User: The target is a bacterial HTH merR-type domain-containing protein.

Target sequence: MTDLDIAEVSRRTGLPASTLRYYEERGLIASTGRRGLRRQYDPGVLQRLALIGLGRAAGFSLDEIARTFAADGQPDIDRGMLAAKADELEAKIKELGVLRDSLRHAAACPAPSHMECPTFRRILRAAGAGESRTRTGRPG

Starting minibinder: PKLEIALAFLRPQNRKARRAAGLPDDDDDDDDDDDPEGAEAFERAMQRLANNPAAVVLFLYFFLA

Co-folded model of the target and the binder:
Amino acid sequence: MTDLDIAEVSRRTGLPASTLRYYEERGLIASTGRRGLRRQYDPGVLQRLALIGLGRAAGFSLDEIARTFAADGQPDIDRGMLAAKADELEAKIKELGVLRDSLRHAAACPAPSHMECPTFRRILRAAGAGESRTRTGRPG
Amino acid sequence: PKLEIALAFLRPQNRKARRAAGLPDDDDDDDDDDDPEGAEAFERAMQRLANNPAAVVLFLYFFLA
């Protein structure tokens, strides 16, 4: 198997070369050496970068992913970490569900003015109380 | 086969983040070592594109299979 230079790794993954150097600096990947000025990588780096990319796209932080790899060089996901992420998402879904339902109520409300609707004003208070930093209009 | 599926999924996502970060579409000359601002911009763009359901499925497939 021939080592890959950083340009080929970048082309195969779509990652910027600057990101590849940053990941190497962070210890997430390692070059095997240089040919001239260009870093060389074992072809197995592509699998590691794919796992990093999928984890990032799935919503895990780079630090969370890095800790998984640093443990023994093999990926090992703590099932508790997966469960905690799912619980985090469930809580956000519930918050968004309250907002969605309140907006639907406001849209269907027969009141003459939505700014006079008690339910809509409760939504604005809840949003201002720190569940979300959404922009809220002042009543009346 | 798993790898090629993952890379085919990831390349468009990474190009989208690259464009959002203002980085070039292609790096063809690459031992310019000091662009930490570009790397940080890319990571911020990736964070904004996170929580992709297809990525969750593929991630679990790679880790648990």
């Amino acid at each position: 198997m021939t080592d890959l230079d950083i340009a080929e790794v970048s082309r195969r993954t779509g990652l910027p070369a600057s990101t590849l150097r940053y990941y190497e600096e962070r210890g997430l990947i390692a070059s095997t050496g240089r040919r001239g000025l260009r870093r060389q990588y074992d072809p197995g780096v592509l699998q590691r970068l794919a796992l990093i990319g999928l984890g990032r796209a799935a919503g895990f932080s780079l630090d969370e992913i890095a800790r998984t790899f640093a443990a023994d060089g093999q990926p090992d996901i703590d099932r508790g970490m997966l469960a905690a992420k799912a619980d985090e998402l469930e809580a956000k879904i519930k918050e968004l569900g309250v907002l969605r339902d309140s907006l639907r109520h406001a849209a269907a409300c027969p009141a003459p003015s939505h700014m006079e609707c008690p339910t809509f004003r409760r939504i604005l208070r809840a949003a201002g109380a720190g569940e979300s930093r959404t922009r809220t209009g002042r009543p009346g | 086969p798993k790898l090629e599926i993952a890379l085919a999924f990831l390349r468009p996502q990474n190009r989208k983040a690259r464009r959002a970060a203002g980085l070039p579409d292609d790096d063809d000359d690459d031992d310019d070592d000091d662009d930490p601002e570009g790397a940080e911009a890319f990571e911020r763009a990736m964070q904004r594109l996170a929580n992709n359901p297809a990525a969750v499925v593929l991630f679990l497939y790679f880790f648990l299979a």

All structures and outcomes here are computed predictions, not measurements.

Would Q47D with F63L strengthen the binder's grip?

Expert: Yes, the pair strengthens predicted binding. In binder helix 2, Q47 only grazes target R56, whereas negatively charged D47 forms a salt bridge with it. In helix 3, L63 keeps F63's contacts with target L51 and I77 and trades P75 for L82. Either charge pairing or a better hydrophobic fit could be responsible. This design becomes the template, the best so far, on which further substitutions are made.

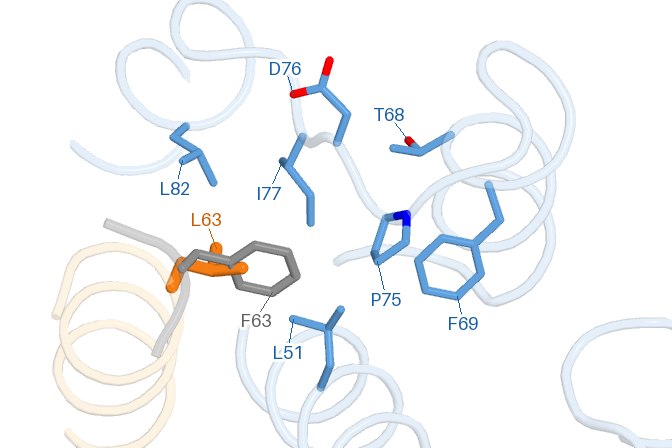
F63L near target L51, P75, I77 and L82, with the old side chain gray, the new one orange and target residues blue. Here and below, any dashes link polar atoms that lie close in one sampled model; only those that persist from model to model count as bonds in the text.

User: If we swap in D28Y, does the binder hold on any differently?

Expert: Not really; the predicted hold is about the same. Binder loop residue D28 rests against target A7, while tyrosine only brushes A7 and R38, apparently finding nowhere to bury its ring. Binder R18 also loses a hydrogen bond to target G14. The template keeps D28.

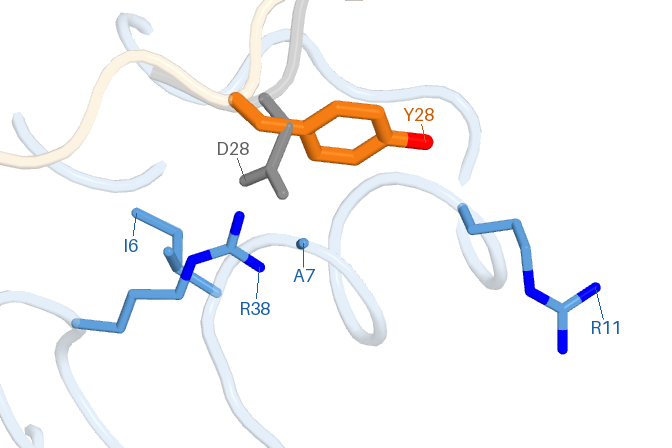
D28Y near target A7 and R38.

User: Is R18V with L60M an upgrade?

Expert: No, more of a predicted sidegrade, so neither is kept. In helix 1, V18 still touches target P16 but cannot make arginine's hydrogen bond to the G14 backbone. In helix 3, methionine meets target L82 as leucine does, one hydrophobic side chain standing in for another.

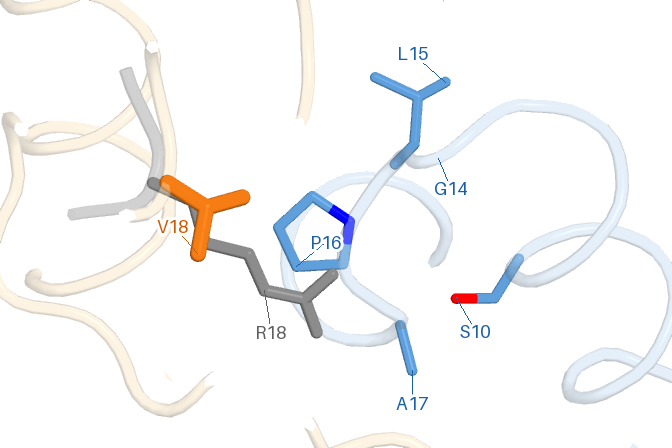
R18V near target G14 and P16.

User: How would R11Q with D30Q change engagement with the target?

Expert: Modelled engagement is essentially unchanged, and the template stays. In helix 1, Q11 preserves arginine's hydrogen bond to the target R12 backbone. In the loop, Q30 gives up a salt bridge with target R21, while binder D32 gains one with target R34, perhaps compensating.

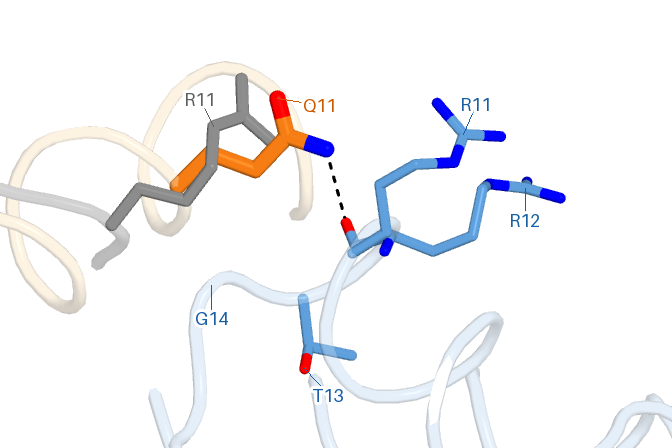
R11Q near target R12 and T13.

User: Would Q13F hurt how the binder sticks?

Expert: No, it is predicted to help. Q13, in helix 1, has no lasting target contact, but phenylalanine lies against target A57. Its ring plausibly extends the hydrophobic interface by covering that methyl group, though binder D27 and D29 also gain hydrogen bonds to target S10 and R38, respectively. Q13F joins the template.

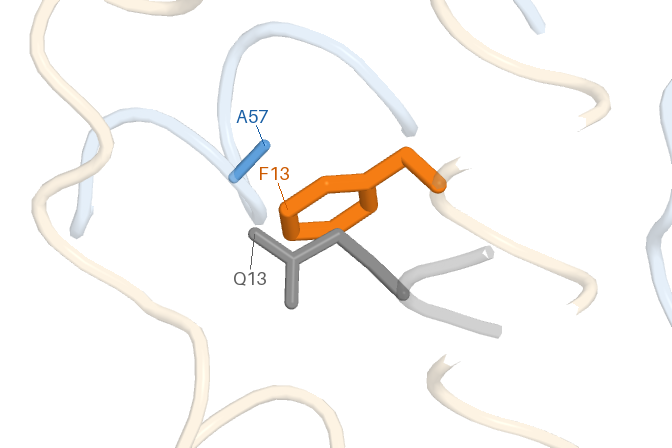
Q13F near target A57.

User: Does A39S with N51K outperform the template?

Expert: No, it underperforms in the predictions and is dropped. In helix 2, S39 stays against target Y22 and adds a hydrogen bond to the S18 backbone. In the following loop, K51 retains the backbone bond to target A57 and reaches L89. The binder's D27–S10 and D29–R38 bonds to the target disappear, but these mixed changes don't establish a cause or single out either substitution.

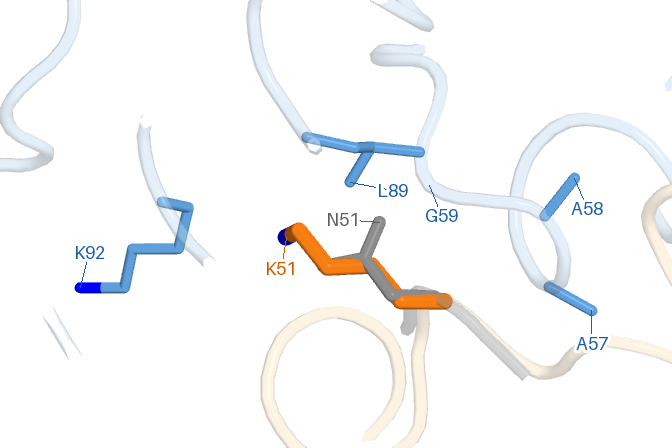
N51K near target A57, L89 and K92.

User: Would D28Y strengthen the grip now that the template has F13?

Expert: No, predicted binding stays roughly where it was. D28 has no stable partner here, and tyrosine again only skims target A7 and R38. Binder R18 gains hydrogen bonds to target S10 and L15 without evident benefit. D28 stays.

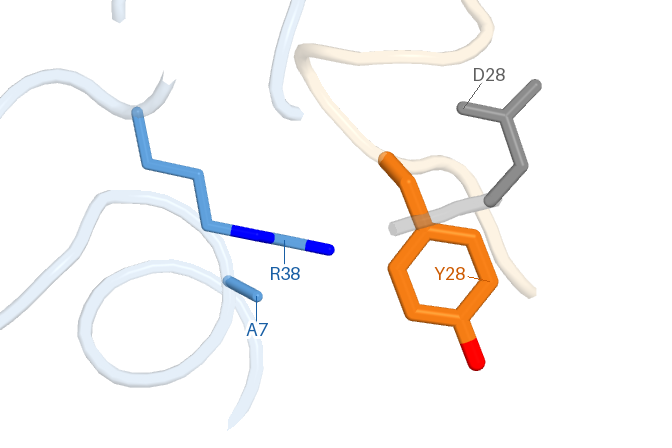
D28Y beside target A7 and R38.

User: If we swap in D35G, does the hold change?

Expert: Not appreciably in the predictions, so D35 remains. Both residues sit at the interface's fringe, by target S18. Binder D27, in the same loop, loses its bond to target S10 and its packing against P16 and A17, at no apparent cost.

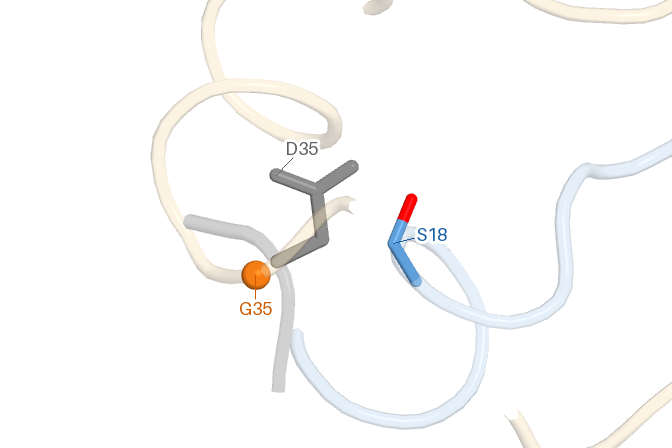
D35G near target S18.

User: Is F62M an upgrade?

Expert: No, it is a computed sidegrade. In helix 3, F62 spans target Q47, A50, L51 and L54, while methionine keeps only L51. The ring's broader coverage seems dispensable, although the template retains it.

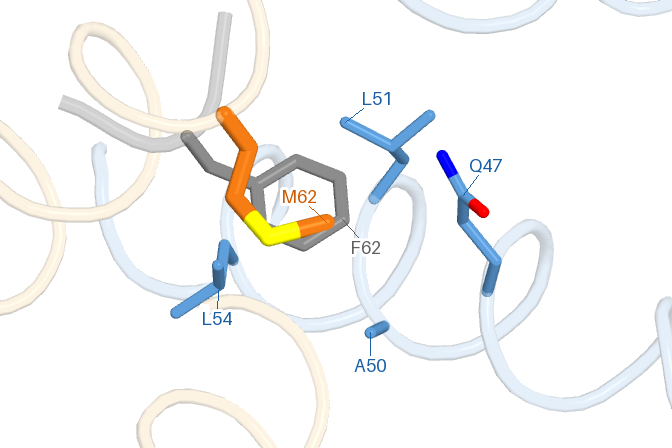
F62M near target Q47, A50, L51 and L54.

User: How would D33Q with F62V change engagement?

Expert: Predicted engagement stays level, and neither is adopted. Valine keeps only target L54 of the ring's partners, again suggesting that position 62 tolerates smaller hydrophobic residues. Loop position 33 goes from a glancing contact with target R21 to a backbone hydrogen bond.

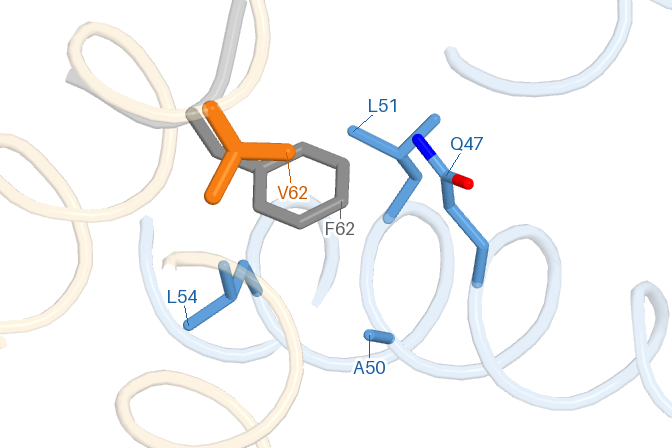
F62V near target Q47, A50, L51 and L54.

User: Would L23I with E37R hurt how the binder sticks?

Expert: No, no real effect is expected. In the loop, isoleucine takes over leucine's contact with target P16. Position 37, in helix 2, has no persistent target contact with either charge, which may explain why the reversal is tolerated. The template stands.

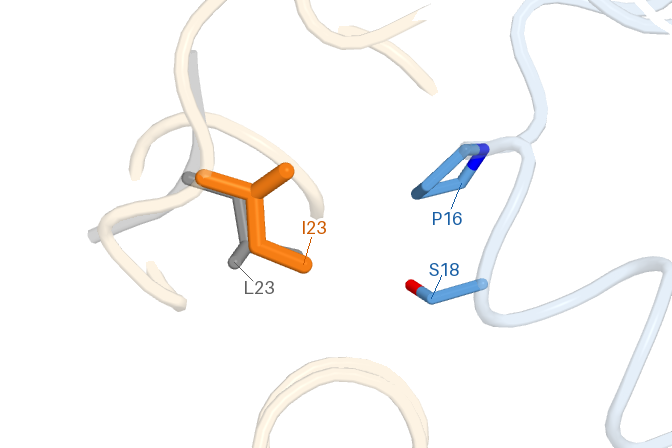
L23I near target P16 and S18.

User: Does P1S with F59W outperform the template?

Expert: No, they are predicted to perform alike, so the template stays. Neither residue at the binder's N-terminus engages the target. In helix 3, W59 keeps phenylalanine's contacts with target L51, L54, G55 and F60, adds I77 and M81, and hydrogen-bonds to the L51 backbone. There seems to be room for the larger ring, but the contacts don't explain why it brings no gain.

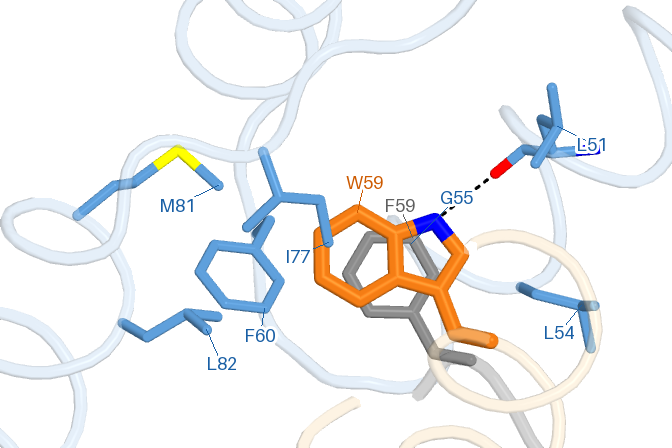
F59W near target L51, L54, F60, I77 and M81.

User: Would L64F strengthen the grip?

Expert: No, computed binding hardly moves. L64, near the end of helix 3, has no regular partner, while phenylalanine reaches target I77 and L82. Binder L63 and L60 already touch those residues, so more coverage may be redundant. L64 stays.

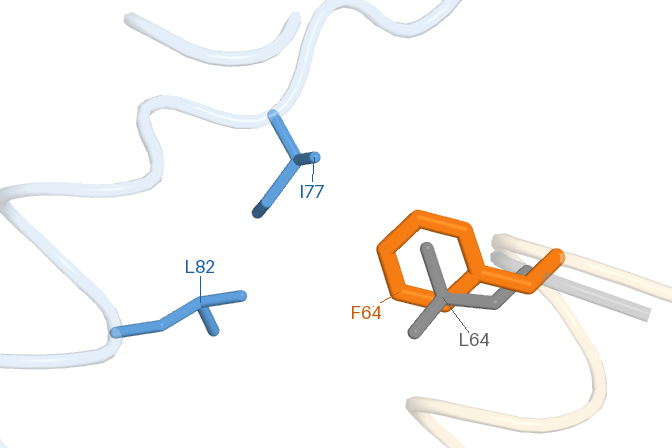
L64F near target I77 and L82.

User: If we swap in D27S, does the binder hold on differently?

Expert: Not really, by prediction, and D27 is retained. Serine loses aspartate's hydrogen bonds to target S10 and A17 and its packing against P16 and A17. Binder D29's bond to target R38 goes too. These loop bonds therefore seem to matter little, making them a doubtful explanation for the Q13F and A39S/N51K outcomes.

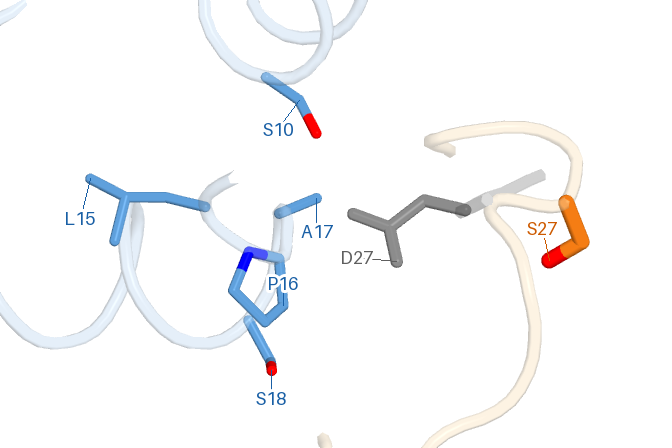
D27S near target S10, P16 and A17.

User: Is D33S an upgrade?

Expert: No, another predicted sidegrade, leaving the template as is. Like glutamine earlier, serine turns a marginal loop contact with target R21 into a backbone hydrogen bond. Neither that bond nor the negative charge appears decisive.

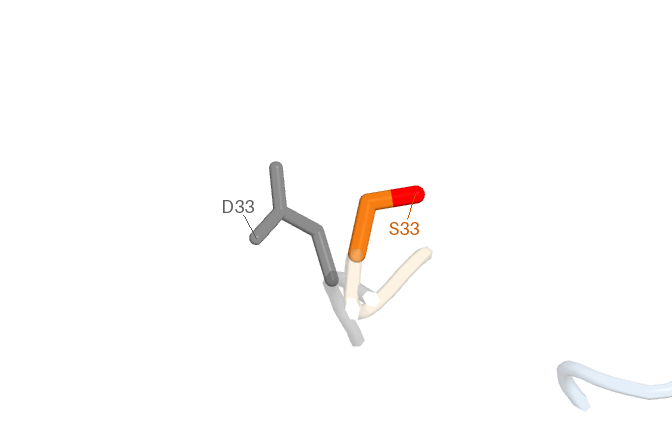
D33S, with no target residue close enough to be drawn.

User: How would L23I with D28Y change engagement?

Expert: Modelled engagement is about the same, so neither loop substitution is carried forward. I23 meets target P16 as leucine does, and Y28, like D28, finds no lasting partner, in line with their earlier trials.

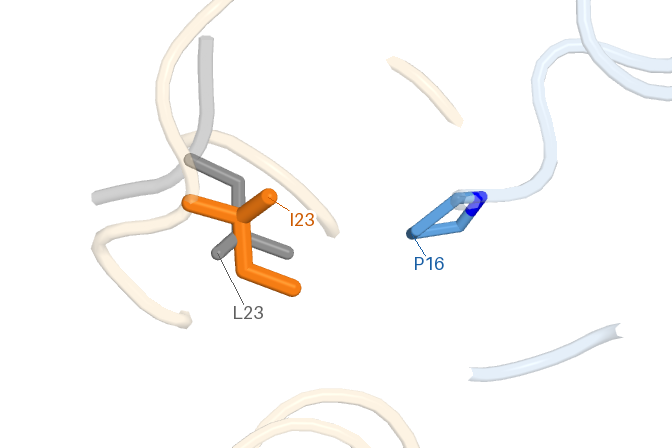
L23I beside target P16.

User: Would D34Q hurt how the binder sticks?

Expert: No, the predictions show little effect. In the loop, D34 only grazes target R21, and glutamine grazes R21 and R39, so removing the charge breaks no steady salt bridge. The template keeps D34.

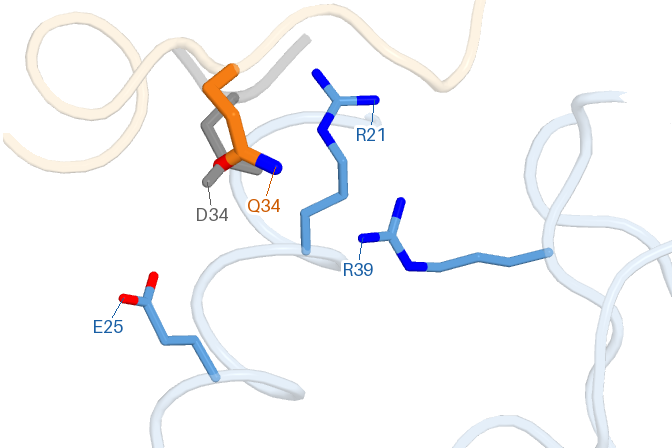
D34Q near target R21, E25 and R39.

User: Which design is best overall?

Expert: The template carrying Q13F, Q47D and F63L. It is predicted to be far better than the starting design, with a confidently modelled interface.

Final sequence: PKLEIALAFLRPFNRKARRAAGLPDDDDDDDDDDDPEGAEAFERAMDRLANNPAAVVLFLYFLLA

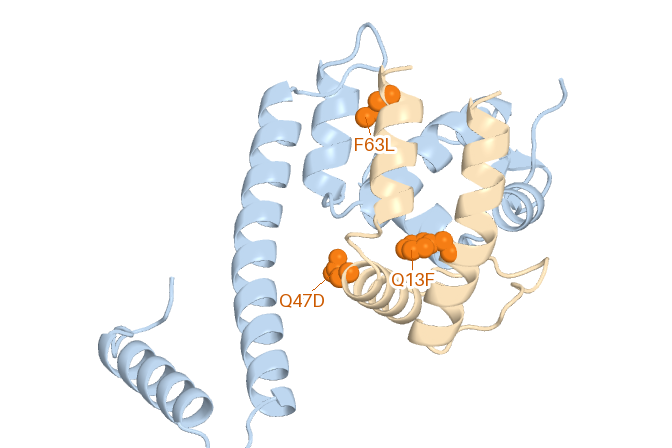
The final complex, with the target pale blue, the binder pale orange and side chains that differ from the start as orange spheres.

User: What does this target want from a binder?

Expert: The predictions favor hydrophobic coverage of the target helix around A50 to A58. Binder F9, L10, L58, F59 and F62 surround target L54, and phenylalanine at 13, against target A57, is the only substitution that helps by itself. They also favor aspartate at 47, joining binder E43 at target R56, together with leucine at 63, against target L51 and I77; those two share the credit.

Binder F42 covers target L15, P16 and T19, and binder N14, N51 and N52 hydrogen-bond to the target backbone, though no trial isolates their contributions. Position 59 accepts either aromatic residue tried, and 62 accepts smaller hydrophobic ones.

The combination to avoid is A39S with N51K. Extra bulk at 59 or 64 and the substitutions tried in the aspartate-rich loop bring no predicted gain, even when they add contacts.